# Side-chain changes in an antibody Fv modeled against a biotin carboxyl carrier domain

The target is a bacterial protein containing a biotin carboxyl carrier domain, and the sequence shown may be only part of it. The site consists of largely hydrophobic strands and their neighboring loops.

Target sequence: MVGTFYRRPAPDRPPFVEIGQDVGPDDAVCLVEVMKLFNTIVAGQAGRIVEICVEDATPVAVGQVLVRIDPAD

Starting Fv: VH: QVQLQQPGAELVMPGASVKLSCKASGYDFTIYPSHWVKQRPGEGLEWIGEILPYIGKTNDNQKFKGKATLTVDKSSSTAYMQLSSLTSEDSAVYYCARDSKSYFPSNALGYWGQGTSVTVSS VL: DIQMTQSPSSLSASLGGKVTITCKASQDIIKFLAWYQHKPGKGPRLLIHYADTLQPGIPSRFSGSGSGRDYSFSISNLEPVDIATYYCLQMFSPGTFGAGTKLELK

A model of the two together, with the target as the first chain:
Amino acid sequence: MVGTFYRRPAPDRPPFVEIGQDVGPDDAVCLVEVMKLFNTIVAGQAGRIVEICVEDATPVAVGQVLVRIDPAD
Amino acid sequence: QVQLQQPGAELVMPGASVKLSCKASGYDFTIYPSHWVKQRPGEGLEWIGEILPYIGKTNDNQKFKGKATLTVDKSSSTAYMQLSSLTSEDSAVYYCARDSKSYFPSNALGYWGQGTSVTVSS
Amino acid sequence: DIQMTQSPSSLSASLGGKVTITCKASQDIIKFLAWYQHKPGKGPRLLIHYADTLQPGIPSRFSGSGSGRDYSFSISNLEPVDIATYYCLQMFSPGTFGAGTKLELK
């Protein structure tokens, strides 16, 4: 699969998250477009963003790590 | 809690247009795509298209090109679908929906409105 | 466009039994397939996404499997509340529903 990773919901908006930001499981962290269909991706667990693994507006593959989260207590 | 509120029914004249609404609450409307789905009486479900609310970008089923126009009002967190040049074939229940929560792309529709029944009078 | 062939169109099964519904895609959809329950007067309910991942709150008697073009959905230990129409939806490309399977109890 090939999709496109976006850090922000639009070019003129701030990124969904930044490195060091605390997130809950349902917080949006990025947007992925697959074959012209948008997917808003949530963190899936509580924790702190420690890495954003993909550059904005670049291709991504199935199984590719998009962000890394240091789990909460 | 995510909710998508739709009017229950619309009665419209042939040849007219109707603008269906889907009011979202319980989430940030601007960052999740809104989807629309059609079901004619006694028939299956048909995907119409999606709109990403912040920028207004749409991805549409080519079958509905010229029939359905998707828009949003960000200030009221409302998605709209306008159906033009109505005929009896447009009589259907129309659902709005939002992506399920997922930590990977799955393109699943996890939240649904109750549907608006559109009847095009003969 | 990706065609989805859903089988069977209808089923009649006994309480406590098991049913299986299939969807075949016209091309590889790499598990971008979800299963929905639809009852009259209500919006559809997502049961399974990504072919085999059960939605939170959905009983484990619902299950899904498959890859490539071939996907299956099963309900075990059938209950009266399972009377509904079931649909697959592929969303790898612009979305296409299967034609649906109407489930009735004997």

Binder residues are labeled HC (heavy chain) or LC (light chain) and numbered sequentially along each chain; unlabeled residues belong to the target. All structures here are computed, so every effect on binding is a prediction rather than a measurement. Each mutant is made from, and compared with, the best design so far.

## 1. HC Lys57Phe

HC Lys57Phe is predicted to weaken binding. The lysine, in CDR-H2, forms a salt bridge with Glu33 and lies against Phe38. Phenylalanine cannot pair with the acid, which may explain the loss, but the mutant cannot be placed reliably on the target.

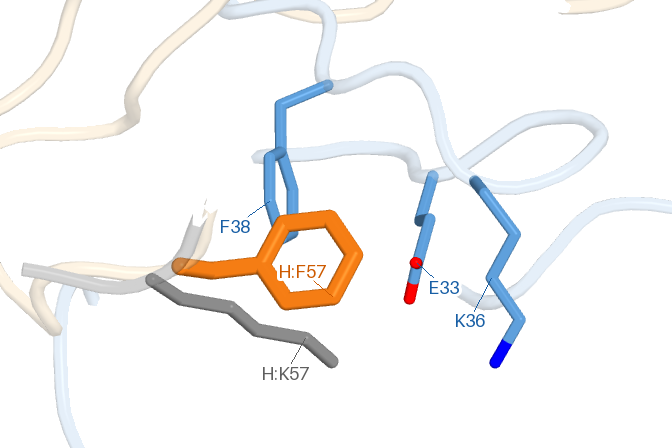
HC Lys57Phe is overlaid on the earlier design's pose near Glu33, Lys36 and Phe38, with the old side chain gray, the new one orange and target residues blue. Throughout, dashed lines are the polar contacts of just the one model drawn; a bond that most other predictions lack is treated as absent in the text.

## 2. HC Tyr32Asn and HC Ser102Asp

Together, HC Tyr32Asn and HC Ser102Asp are predicted to weaken binding. The CDR-H1 tyrosine rests on Thr40, while the CDR-H3 serine makes a backbone-to-backbone hydrogen bond with Val42. The mutant's binding mode is uncertain, and neither change can be singled out.

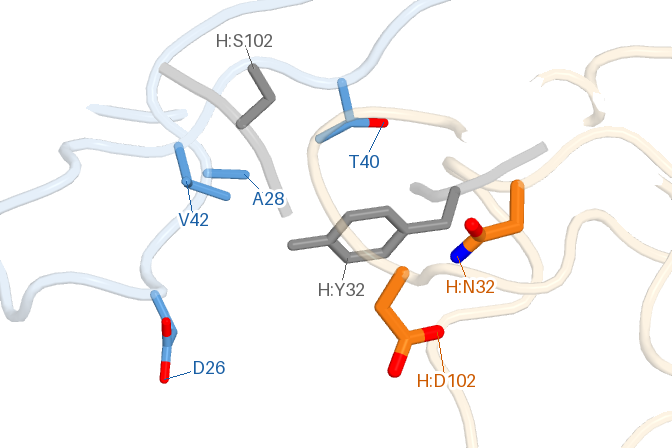
HC Tyr32Asn and HC Ser102Asp are shown with Asp26, Ala28, Thr40 and Val42.

## 3. HC Leu52Phe and HC Tyr103Thr

The combination of HC Leu52Phe and HC Tyr103Thr is predicted to strengthen binding. In CDR-H2, leucine contacts only Phe38, whereas phenylalanine also reaches Pro9 and Leu31, plausibly filling this nonpolar patch better. In CDR-H3, the threonine meets Val42 where tyrosine met Gly44. HC Asn59 also gains contact with Leu37. Either change could be responsible, and both are carried forward.

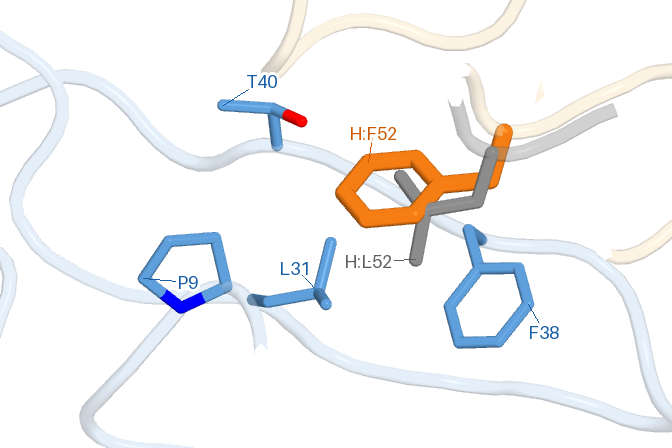
HC Leu52Phe is shown with Pro9, Leu31, Phe38 and Thr40.

## 4. LC Phe92Trp

Stronger binding is predicted for LC Phe92Trp. This CDR-L3 phenylalanine lies against Val34 and Met35; tryptophan keeps both and extends to Val2. The larger ring probably buries more hydrophobic surface, and the mutant becomes the best design so far.

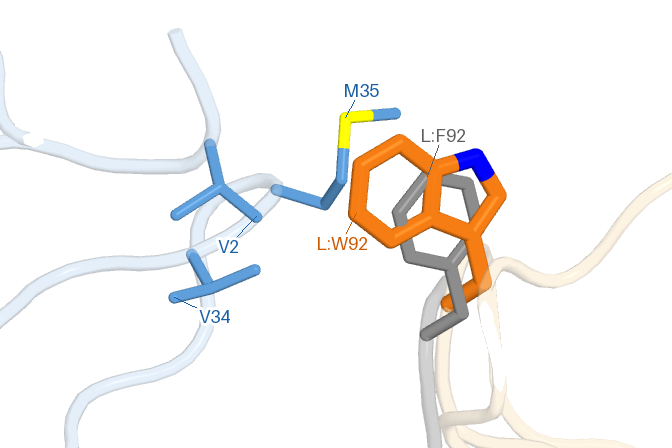
LC Phe92Trp is shown with Val2, Val34 and Met35.

## 5. HC Pro33Ala

HC Pro33Ala is predicted to strengthen binding substantially. The CDR-H1 proline presses against Phe38, which alanine only grazes. However, HC Ile55 and HC Thr58 now contact that ring, and HC Thr58 hydrogen-bonds to the Lys36 backbone. The smaller residue may let CDR-H2 settle more closely around Phe38. The change is retained.

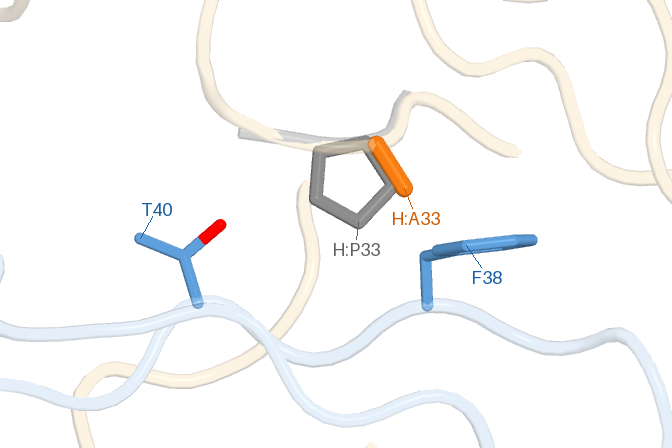
HC Pro33Ala is shown with Phe38 and Thr40.

## 6. HC Tyr32Lys

With HC Tyr32Lys, binding is predicted to weaken. Both side chains contact Thr40, so the contacts do not explain the difference. A flexible, charged chain may be a poorer partner here than tyrosine.

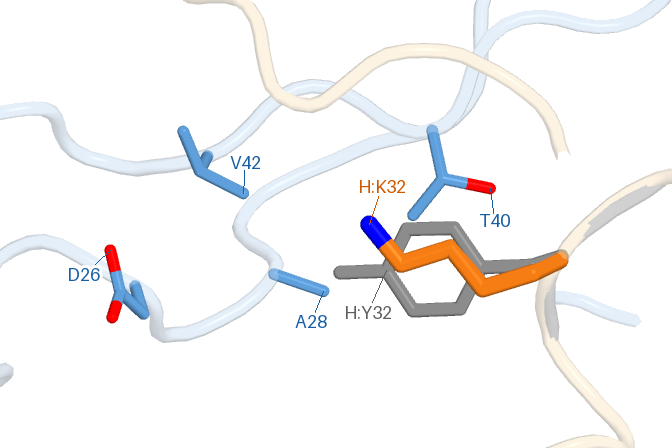
HC Tyr32Lys is shown with Asp26, Ala28, Thr40 and Val42.

## 7. HC Phe104Ile and HC Pro105Leu

Pairing HC Phe104Ile with HC Pro105Leu is predicted to weaken binding sharply. Position 104 of CDR-H3 has little contact with the target either way. The proline sits against Val32, Val34, Asn39 and Ile41, and leucine gives up Ile41. HC Ser106 loses its backbone hydrogen bond to Asn39, while HC Asn107 loses its bond to the Val34 backbone and its contact with Leu37. Proline's rigidity may hold the loop in shape, although its role is not isolated.

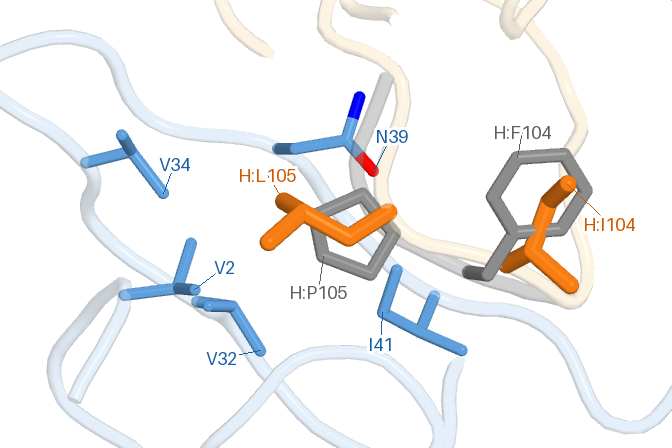
HC Phe104Ile and HC Pro105Leu are shown with Val2, Val32, Val34, Asn39 and Ile41.

## 8. HC Phe52Tyr

Weaker binding is predicted for HC Phe52Tyr. Tyrosine stays against Leu31 and Phe38 but trades packing on Pro9 for a hydrogen bond to its backbone. HC Lys57 regains its contacts with Glu33 and Phe38, and LC Pro94 meets Leu37. However, the contacts that HC Ile55 and HC Thr58 gained in mutant 5 disappear, suggesting that the hydroxyl shifts CDR-H2 into a less favorable arrangement.

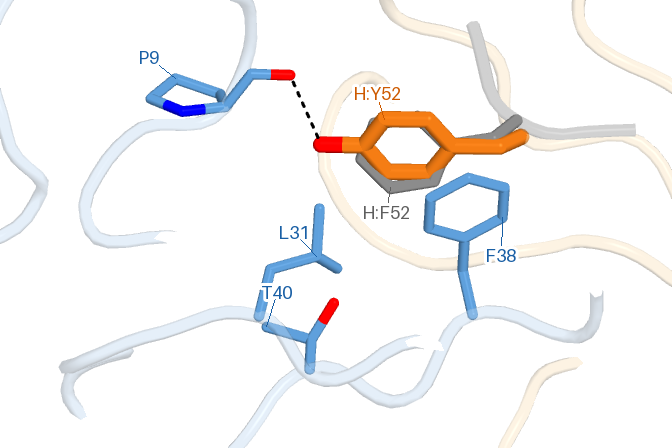
HC Phe52Tyr is shown with Pro9, Leu31, Phe38 and Thr40.

## 9. LC Tyr50Arg

LC Tyr50Arg leaves predicted binding essentially unchanged. Both residues merely brush Val62, so this CDR-L2 position probably lies too far toward the edge to matter much. The tyrosine stays.

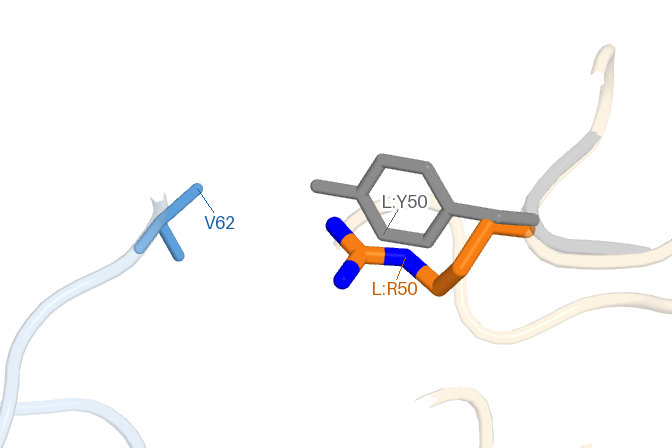
LC Tyr50Arg is shown with Val62.

## 10. HC Glu50Leu

HC Glu50Leu is predicted to weaken binding greatly. The CDR-H2 glutamate contacts Leu37 and hydrogen-bonds to the Phe38 backbone. Leucine preserves only the packing, probably leaving a backbone polar group without a partner despite suiting the hydrophobic surroundings.

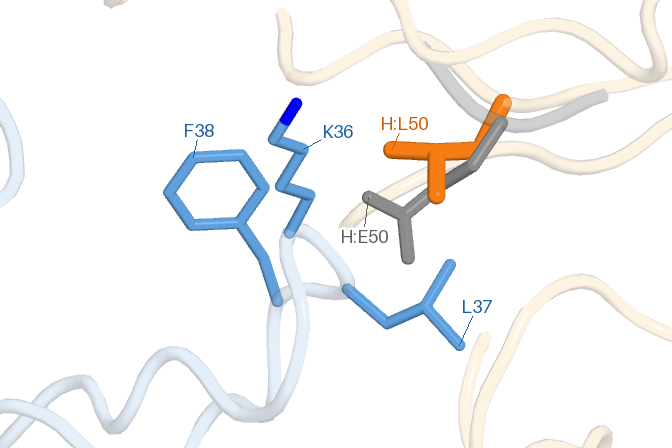
HC Glu50Leu is shown with Lys36, Leu37 and Phe38.

## 11. HC Tyr54Phe

Little difference in binding is predicted for HC Tyr54Phe. Either ring at this CDR-H2 position lies against Pro9, Ala10 and Arg13. Only tyrosine hydrogen-bonds to Arg13, so that bond appears to add little. The change is not adopted.

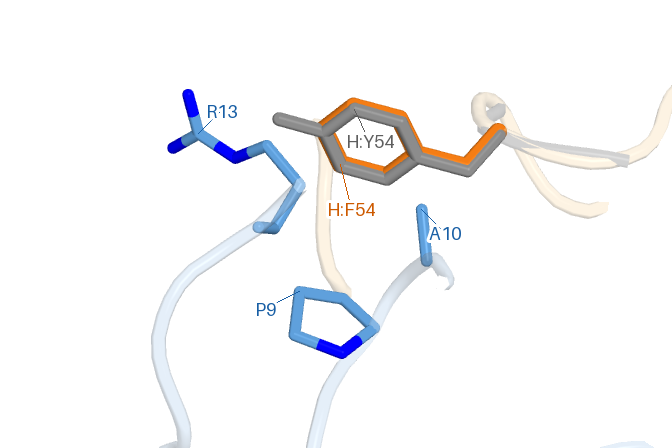
HC Tyr54Phe is shown with Pro9, Ala10 and Arg13.

## 12. HC Tyr32Leu

HC Tyr32Leu is predicted to weaken binding. Leucine still reaches Thr40, but HC Lys101 loses its salt bridge with Asp26 and HC Thr103 leaves Val42. The tyrosine may help position this stretch of CDR-H3.

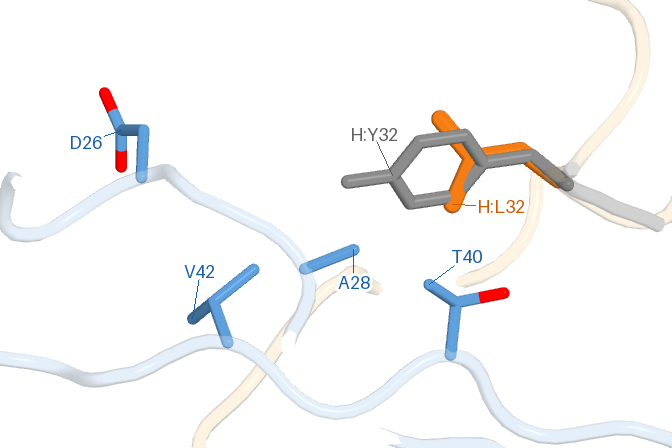
HC Tyr32Leu is shown with Asp26, Ala28, Thr40 and Val42.

## 13. HC Ile55Gly

Much weaker binding is predicted for HC Ile55Gly. The isoleucine rests against Phe38; glycine removes that side chain and may also loosen CDR-H2. Modeling finds no dependable orientation for the mutant, so both explanations are tentative.

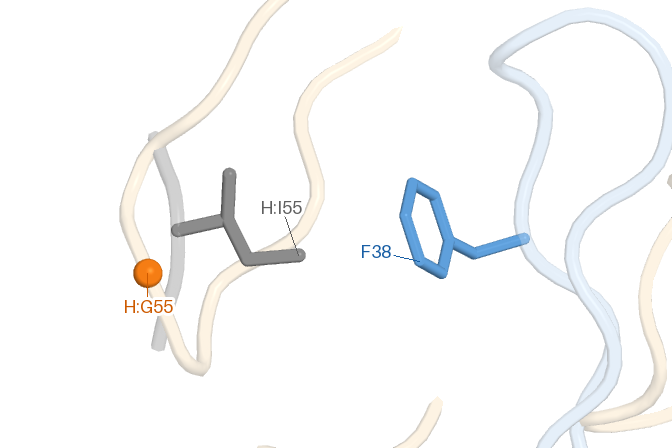
HC Ile55Gly is overlaid on the earlier design's pose beside Phe38.

## 14. HC Tyr32Phe

HC Tyr32Phe is predicted to weaken binding. Contact with Thr40 persists, as it does with lysine and leucine. An aromatic ring alone is apparently insufficient, which points to the tyrosine hydroxyl, although the modeled contacts reveal no role for it.

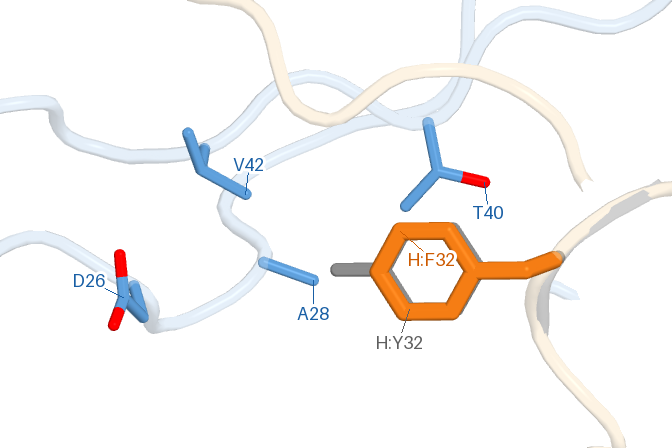
HC Tyr32Phe is shown with Asp26, Ala28, Thr40 and Val42.

## 15. HC Tyr54Asn and HC Asn59Ser

Combining HC Tyr54Asn with HC Asn59Ser is predicted to weaken binding severely. The tyrosine covers Pro9, Ala10 and Arg13, while the asparagine, also in CDR-H2, bonds to the Met35 backbone and contacts Lys36 and Leu37. Shorter side chains could forfeit either set of interactions, but the mutant's placement is unreliable and the effects cannot be separated.

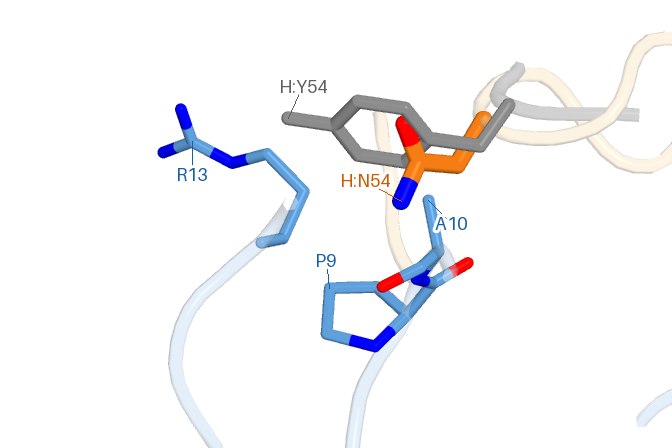
HC Tyr54Asn is overlaid on the earlier design's pose near Pro9, Ala10 and Arg13.

## The best design

Mutant 5 is the best design overall, carrying HC Pro33Ala, HC Leu52Phe, HC Tyr103Thr and LC Phe92Trp. Its interface is modeled with confidence, and it is predicted to bind far more strongly than the starting Fv.

Final Fv: VH: QVQLQQPGAELVMPGASVKLSCKASGYDFTIYASHWVKQRPGEGLEWIGEIFPYIGKTNDNQKFKGKATLTVDKSSSTAYMQLSSLTSEDSAVYYCARDSKSTFPSNALGYWGQGTSVTVSS VL: DIQMTQSPSSLSASLGGKVTITCKASQDIIKFLAWYQHKPGKGPRLLIHYADTLQPGIPSRFSGSGSGRDYSFSISNLEPVDIATYYCLQMWSPGTFGAGTKLELK

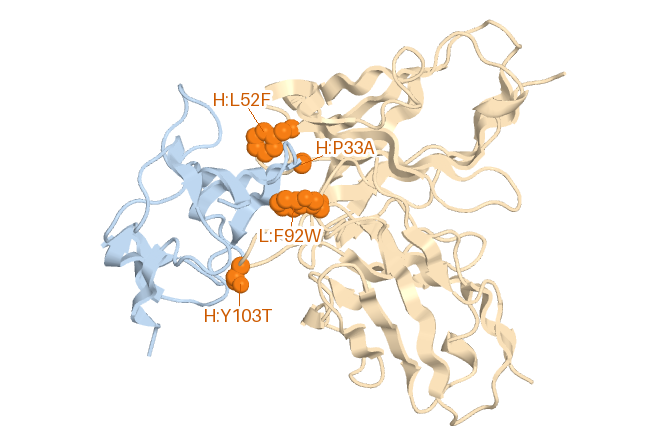
The final complex shows the target in pale blue, the binder in pale orange and the side chains that differ from the start as orange spheres.

## What the target wants from a binder

The predictions favor close nonpolar packing around Phe38, with phenylalanine at HC 52, isoleucine at HC 55 and a small alanine at HC 33. They also favor tryptophan at LC 92, spanning Val2, Val34 and Met35. At HC 54, either tyrosine or phenylalanine serves against Pro9, Ala10 and Arg13.

The target's backbone calls for polar partners. Glutamate at HC 50 bonds to the Phe38 backbone, while HC Thr58 and HC Asn59 engage those of Lys36 and Met35. CDR-H3 adds hydrogen bonds to Val34, Asn39, Thr40 and Val42, packing through HC Pro105, and a salt bridge from HC Lys101 to Asp26. Beside Thr40, tyrosine at HC 32 is preferred to every alternative tried.

The predictions argue against leucine at HC 50, a hydroxyl on the HC 52 ring, glycine at HC 55 and, in the starting design, phenylalanine at HC 57. The paired changes at HC 104 and 105 and at HC 54 and 59 are also best avoided. Overall, they favor changes that improve packing while preserving the hydrogen bonds to the target's backbone.